The target is the major tail protein of an uncultured Caudovirales phage, or possibly one domain of it: MSVICGAIASNILISCDTPMQGGTRDRAVIFNFDDISSLVFDAVNINTVEDIVLAAGKLAYQIDGKNNSIAPKASMVKVGFNNMFDHSVMMKGFDISPEIKEQLNSMKDGRFVIITENYFKGVAGNASFEIYGLTTGLEMSVLERDPNNADTQGAFDFTFTTINNKEPRLPNSLFITSYAASKAVVDSLL

The starting binder is a nanobody, numbered sequentially along its chain: QVQLVESGGGLVQAGGSLRLSCAASRRDPSLSQMAWFRQAPGKEREFVAKILWRKGRPTYGDSVKGRFTISRDNAEYLVYLQMDSLKPEDTAVYYCAAFLVRREGGRIVYNVYWGQGTQVTVSS

Here is the predicted structure of the unmutated complex.
Amino acid sequence: MSVICGAIASNILISCDTPMQGGTRDRAVIFNFDDISSLVFDAVNINTVEDIVLAAGKLAYQIDGKNNSIAPKASMVKVGFNNMFDHSVMMKGFDISPEIKEQLNSMKDGRFVIITENYFKGVAGNASFEIYGLTTGLEMSVLERDPNNADTQGAFDFTFTTINNKEPRLPNSLFITSYAASKAVVDSLL
Amino acid sequence: QVQLVESGGGLVQAGGSLRLSCAASRRDPSLSQMAWFRQAPGKEREFVAKILWRKGRPTYGDSVKGRFTISRDNAEYLVYLQMDSLKPEDTAVYYCAAFLVRREGGRIVYNVYWGQGTQVTVSS
């Protein structure tokens, strides 16, 4: 059995100066997985992404939500002999217009990457932005609407998950130098 | 598979300069960035400098900022490390690394390739 992996190499500490804070902002940025032209990883820690470059003429789009309507999640799952990760982002749509329906219809067969923003900033903002589905893409796994559901007020419920291709790592942090610089990278995609 | 060959290492007196080179064995359009790392005996490998391949933007480790300059020849797939104002603390084996980001089987895959290293020794 190889000992190349499965080791701990540093302390896992609790910071009194930056206590954990749960929750995500009600804003996400989504783009087509196939539109990624380049990625820049931190040279030391590949869990950190410094930049995402989309192909010429391609943009990311913003999804706004309310009342914790954007719920990202990552779970370890076993795939054969490997431990992999499901990435998932659950959302609620607040508009049932023909324009929104057309968009959802076009998305049902696509693959996407979603960037979320945590309320918890971490050190200098290094925990603020997380990227879901970066290397395998997220696919729409749930798209439903029940007009009579009081809990959703008749809104669309939809979920993006790593259905067919699990991710090898936890969701990457998007971070370069500071919260402001990292936010500028995210905003540059729009 | 990409092979990297470093050159330019050697012995130099404190305050002197050296220029390291690294050549990639093939041109790979998935090359995202190249970097230099170093490792002194008994120490962990330390980040020295990196350069974004397409944009040419450099980044430096704190211990070398202001003294070292990374550059590249985009057309020839060469990366350089100009080391000025060398100190005995800079003595190490210097490794070139290439970071490739490409699509395989519907996924984005990234790989890091390492050179064999070149010794730099700075005498007092």

The site centres on target residues 33 to 46, which run from a short helix through a strand into a loop, with E50, R111, T135 and T136 nearby. The nanobody's CDR1 hydrogen-bonds to the strand's backbone, CDR2 meets target V40 and E50, and framework F37 and F47 cover target A43 and V44. CDR3 stretches across the site as far as the helix. All structures and binding outcomes here come from computation, not experiment.

The first step makes two CDR3 mutations, R107G and Y110N. R107 rests on target T136 and hydrogen-bonds to the K166 backbone, while Y110 lies against target F41, I46, T135 and R169. Predicted binding is far weaker, and no reliable pose emerges. Shrinking both side chains plausibly removes too much surface, and glycine may loosen the loop, but their effects cannot be separated.

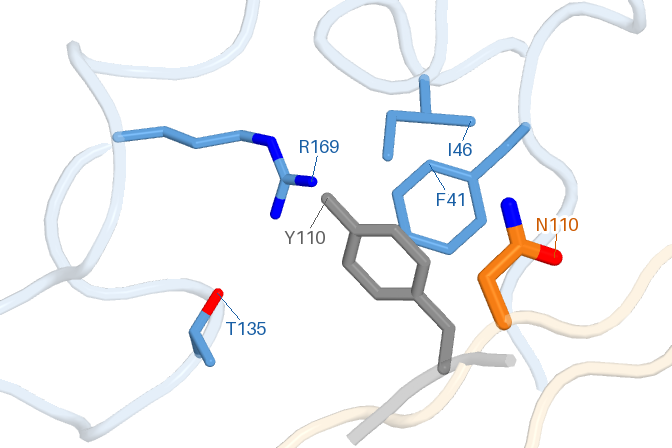
Y110N beside target F41, I46, T135 and R169, with the old side chain gray, the new one orange and the target's residues blue. Each close-up shows one of several predicted models, with close polar atoms joined by dashes; the text goes by what most predictions agree on, which may be fewer bonds.

Step two, L100V, shortens a CDR3 residue that makes no consistent contact with the target. The variant ranks higher and becomes the running best, so V100 is carried forward. Valine makes no lasting contact either. The interface does not explain the gain, though a β-branched residue might help hold the loop in shape.

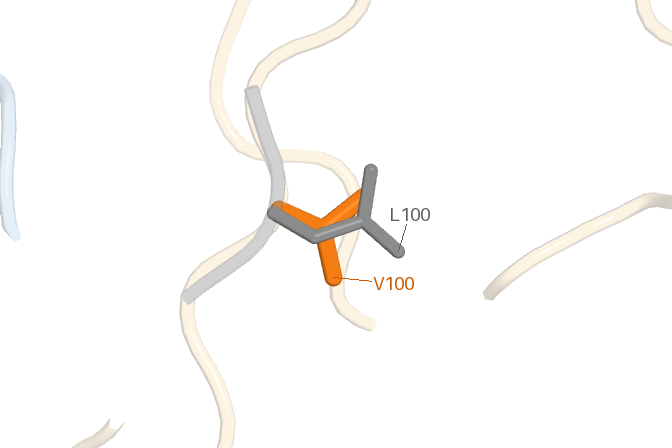
L100V, with no target residue near enough to be drawn.

Next door, V101F enlarges a side chain that sits on target L39 and F41. Predicted binding weakens. The ring lies along target I36, S37, S38 and L39 and no longer meets F41, which suggests it is too large for the spot valine fills.

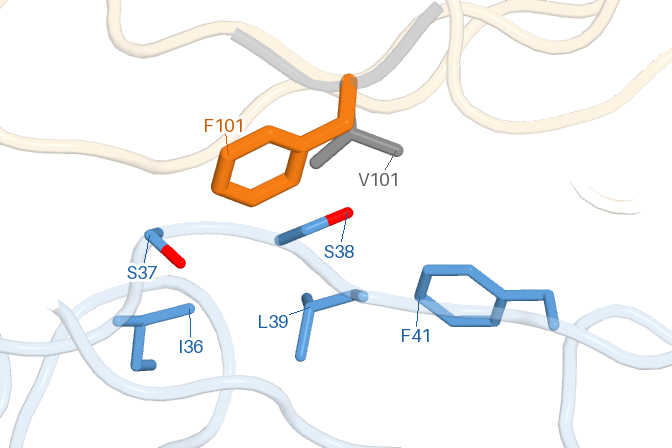
V101F with target I36, S37, S38, L39 and F41.

Step four pairs G106Q with I108W. The backbone of G106 hydrogen-bonds to target R111. I108 nestles among target F33, I36, L39 and T135 and makes a main-chain hydrogen bond with T135. This design ranks lower. The original contacts survive, with Q106 adding a bond to R111 and W108 reaching target S37. However, binder K50 loses its bond to the target F41 backbone, and binder R103 loses its bond to the target F33 backbone and its packing on D34. The extra bulk may displace neighbours, although either mutation could be responsible.

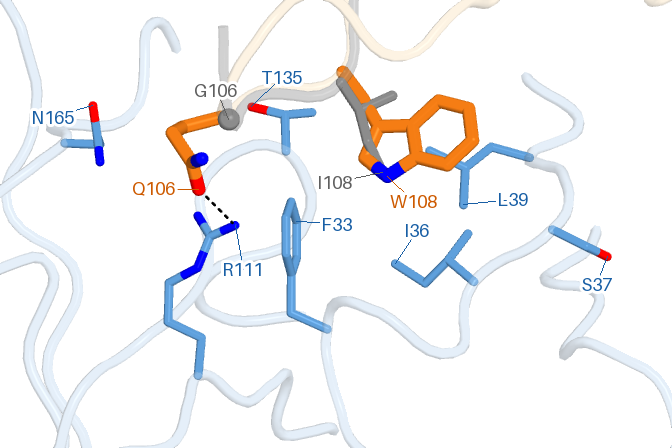
I108W and G106Q among target F33, I36, S37, L39, R111, T135 and N165.

I108E then puts an acid in place of that same isoleucine, within the patch of target F33, I36, L39 and T135. The design falls far below the running best and cannot be placed with confidence. Burying a carboxylate among mostly nonpolar groups carries a heavy desolvation cost, the likely cause here.

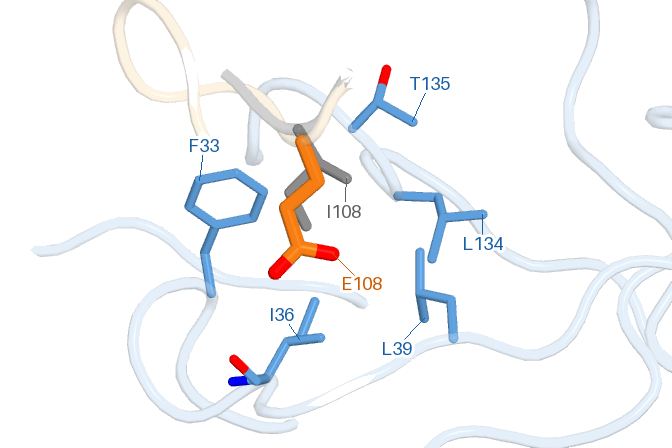
I108E, laid onto the earlier design's pose, with target F33, I36, L39, L134 and T135.

In step six, R107K exchanges one basic residue for another; in the running best, the arginine simply leans on target T136. Predicted binding is essentially unchanged, and arginine stays. Lysine touches T136 and also target N165, so a long, flexible, positive side chain seems sufficient without the guanidinium group.

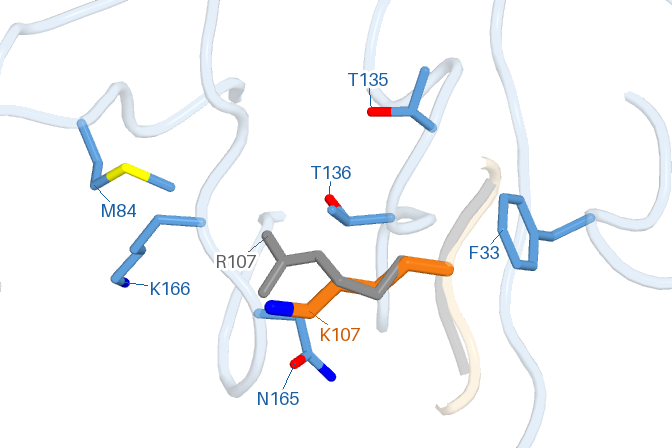
R107K near target F33, M84, T135, T136, N165 and K166.

R103I replaces a CDR3 arginine that packs against target F33 and D34, forms a salt bridge with D34, and hydrogen-bonds to the backbone of F33 and I36. The result is much weaker predicted binding. Isoleucine only grazes target I36, and binder K50 loses its bond to the target F41 backbone. Arginine probably suits this helix end because it can satisfy both an acid and exposed carbonyls, which a hydrocarbon cannot do.

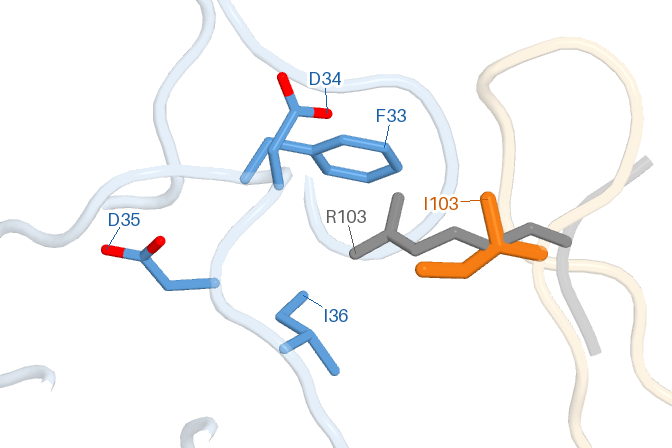
R103I with target F33, D34, D35 and I36.

Step eight combines K55R in CDR2 with G106F in CDR3. K55 forms a salt bridge with target D51, and G106 has its backbone bond to target R111. The pair ranks lower, and the binder shifts on the target. R55 keeps the salt bridge and adds bonds to target S188 and the target I52 backbone, while F106 packs against target F33, R111, T136 and N165 but loses the backbone bond. Binder S32, Q33 and L52 pick up packing, yet S32 loses its bond to target L39, and both framework phenylalanines leave target A43. Whichever mutation drives the shift, the new contacts apparently do not repay what it costs.

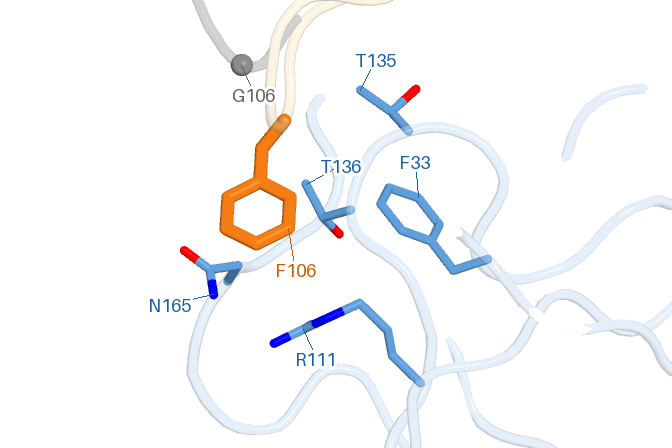
G106F with target F33, R111, T135, T136 and N165, the old binder laid onto the new pose.

F99G and R103P come next, both in CDR3. F99 covers target A43, and R103 holds target F33, D34 and I36. The ranking drops steeply, with no dependable pose. Losing the arginine may be enough, given R103I, but removing a ring and altering backbone flexibility at both positions could add to the damage.

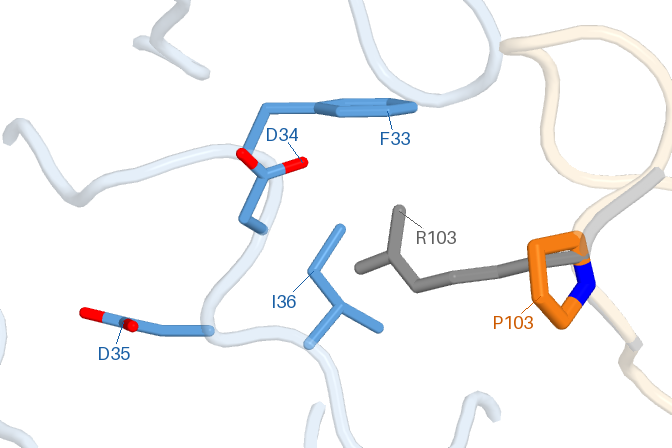
R103P beside target F33, D34, D35 and I36.

Step ten brings S32R in CDR1 together with V101T. S32 hydrogen-bonds to the backbone of target L39, and V101 contacts target L39 and F41. Predicted binding is again far weaker, and the docking is uncertain. Arginine may not fit so close to the strand, and threonine brings a hydroxyl to a greasy spot; neither is tested alone.

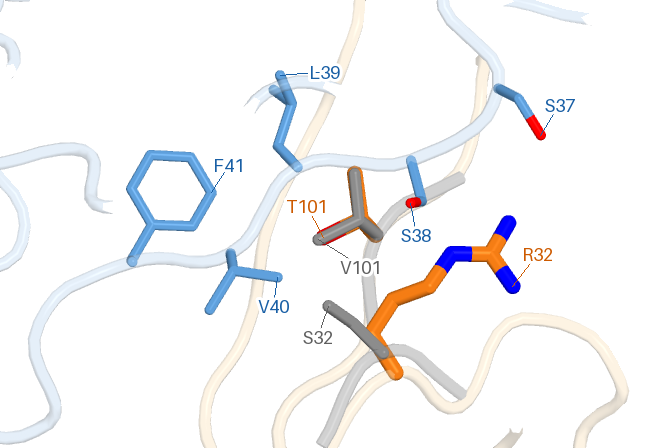
S32R and V101T along target S37, S38, L39, V40 and F41.

R107H returns to the arginine resting on target T136. This variant ranks below the running best. Histidine keeps that contact and both packs against and hydrogen-bonds to target N165, but binder K50 loses its bond to the target F41 backbone. Since lysine was tolerated, length or positive charge may matter more here than an added hydrogen bond.

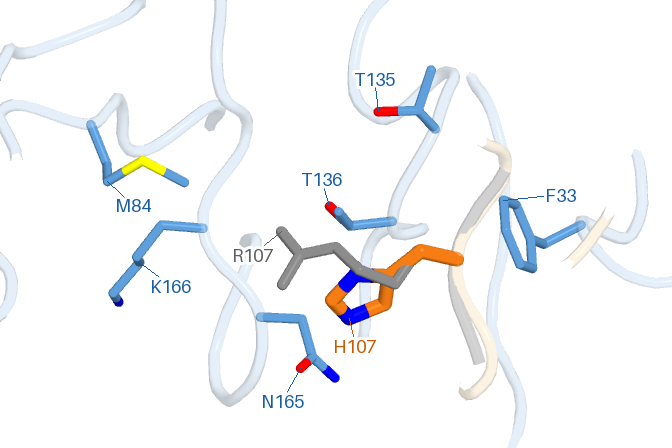
R107H near target F33, M84, T135, T136, N165 and K166.

Y110F removes the hydroxyl from a tyrosine that, in the running best, lies against target F41 and I46. Predicted binding is weaker. Phenylalanine touches the same residues, and binder R107 gains contact with target N165, so the contacts offer no clear explanation. Perhaps the position prefers a polar tip.

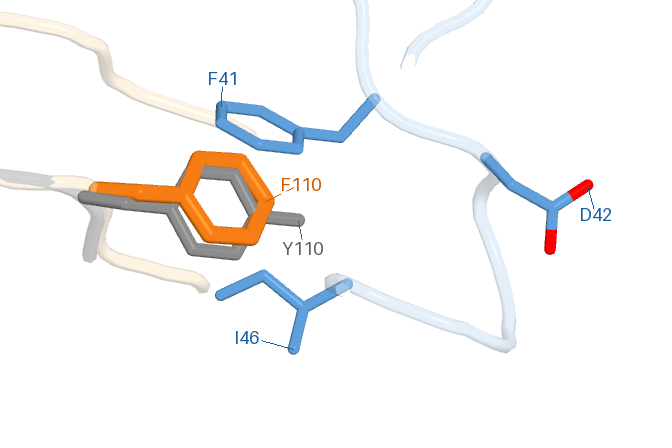
Y110F with target F41, D42 and I46.

At the same position, Y110Q trades the ring on target F41 and I46 for a flexible amide. It ranks higher, and Q110 joins V100 in the running best. Glutamine touches only F41, and binder S32 and K50 lose their bonds to the target backbone, so added contacts cannot account for the gain. A polar end on a side chain long enough to reach F41 would fit the results for tyrosine, phenylalanine and glutamine. The shorter asparagine was tried only alongside R107G, so it says little.

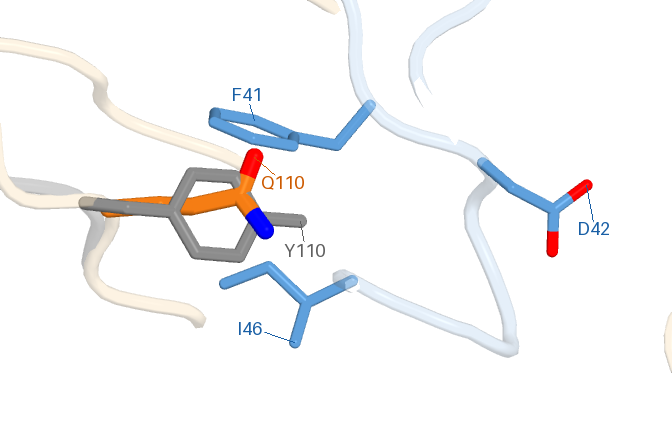
Y110Q with target F41, D42 and I46.

Step fourteen changes CDR1 with S32R and Q33L. S32 now only brushes target L39, while Q33 hydrogen-bonds to the target F41 backbone. Predicted binding weakens sharply, leaving no trustworthy pose. Leucine cannot make glutamine's side-chain hydrogen bonds, and arginine may crowd the strand. Both designs containing S32R fare badly, but each carries another mutation.

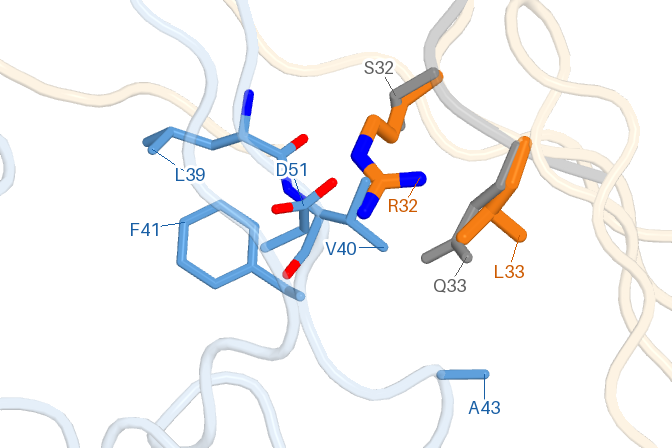
S32R and Q33L, laid onto the earlier design's pose, with target L39, V40, F41, A43 and D51.

In CDR2, L52I and P58K alter a leucine sitting on target V40 and a proline with no persistent target contact. Predicted binding is stronger, and both mutations are kept. I52 still sits on V40, and K58 makes no stable contact. A better fit on V40, a freer backbone or added charge near target E50 might contribute, but the contacts do not settle it.

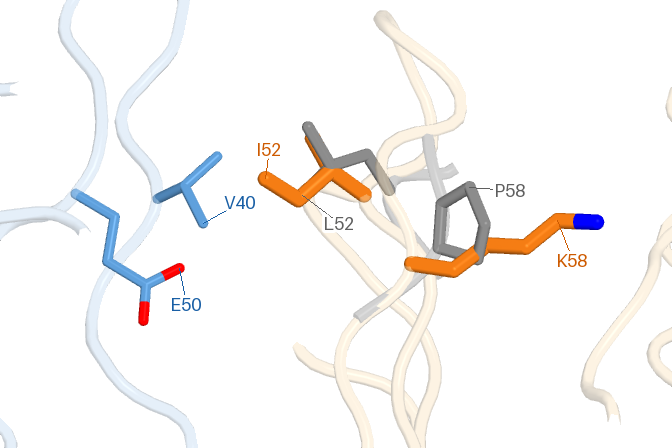
L52I and P58K with target V40 and E50.

That design is the overall best. It carries L52I, P58K, L100V and Y110Q, ranks far above the start and has a confidently predicted interface: QVQLVESGGGLVQAGGSLRLSCAASRRDPSLSQMAWFRQAPGKEREFVAKIIWRKGRKTYGDSVKGRFTISRDNAEYLVYLQMDSLKPEDTAVYYCAAFVVRREGGRIVQNVYWGQGTQVTVSS

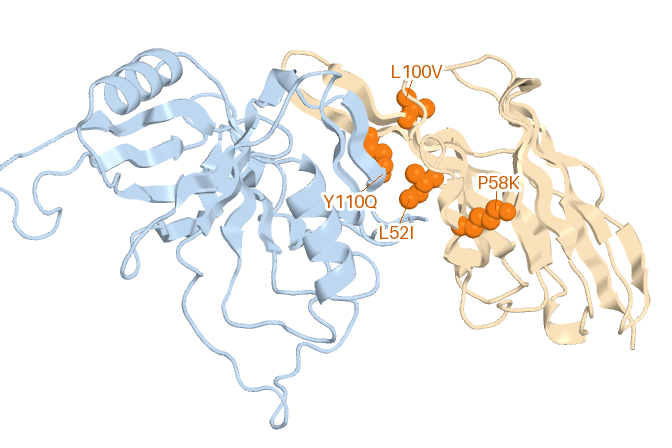
The whole final complex, with the target pale blue, the binder pale orange and the side chains that differ from the start as orange spheres.

For this target, the predictions favor a binder whose CDR3 keeps arginine at 103 for target D34 and the nearby backbone, isoleucine at 108 for the patch around target F33, I36 and L39, and a compact valine at 101 against target L39 and F41. Position 107 takes arginine or lysine, 110 does best with glutamine among the residues tried, and 100 prefers valine to leucine.

The best model also keeps G106's backbone bond to target R111 and Q33's bond to the target F41 backbone. Binder F37, F47 and F99 cover target A43, I52 sits on target V40, and K50 and K55 pair with target E50 and D51. K58 is supported only together with I52.

The predictions argue against an acid at 108, removing the arginine at 103, histidine at 107, and phenylalanine at 101 or 110. Bulk at 32, 106 or 108 is suspect, though seen only in paired mutations. Extra contacts alone are a poor guide here, since several variants gain them and still rank lower.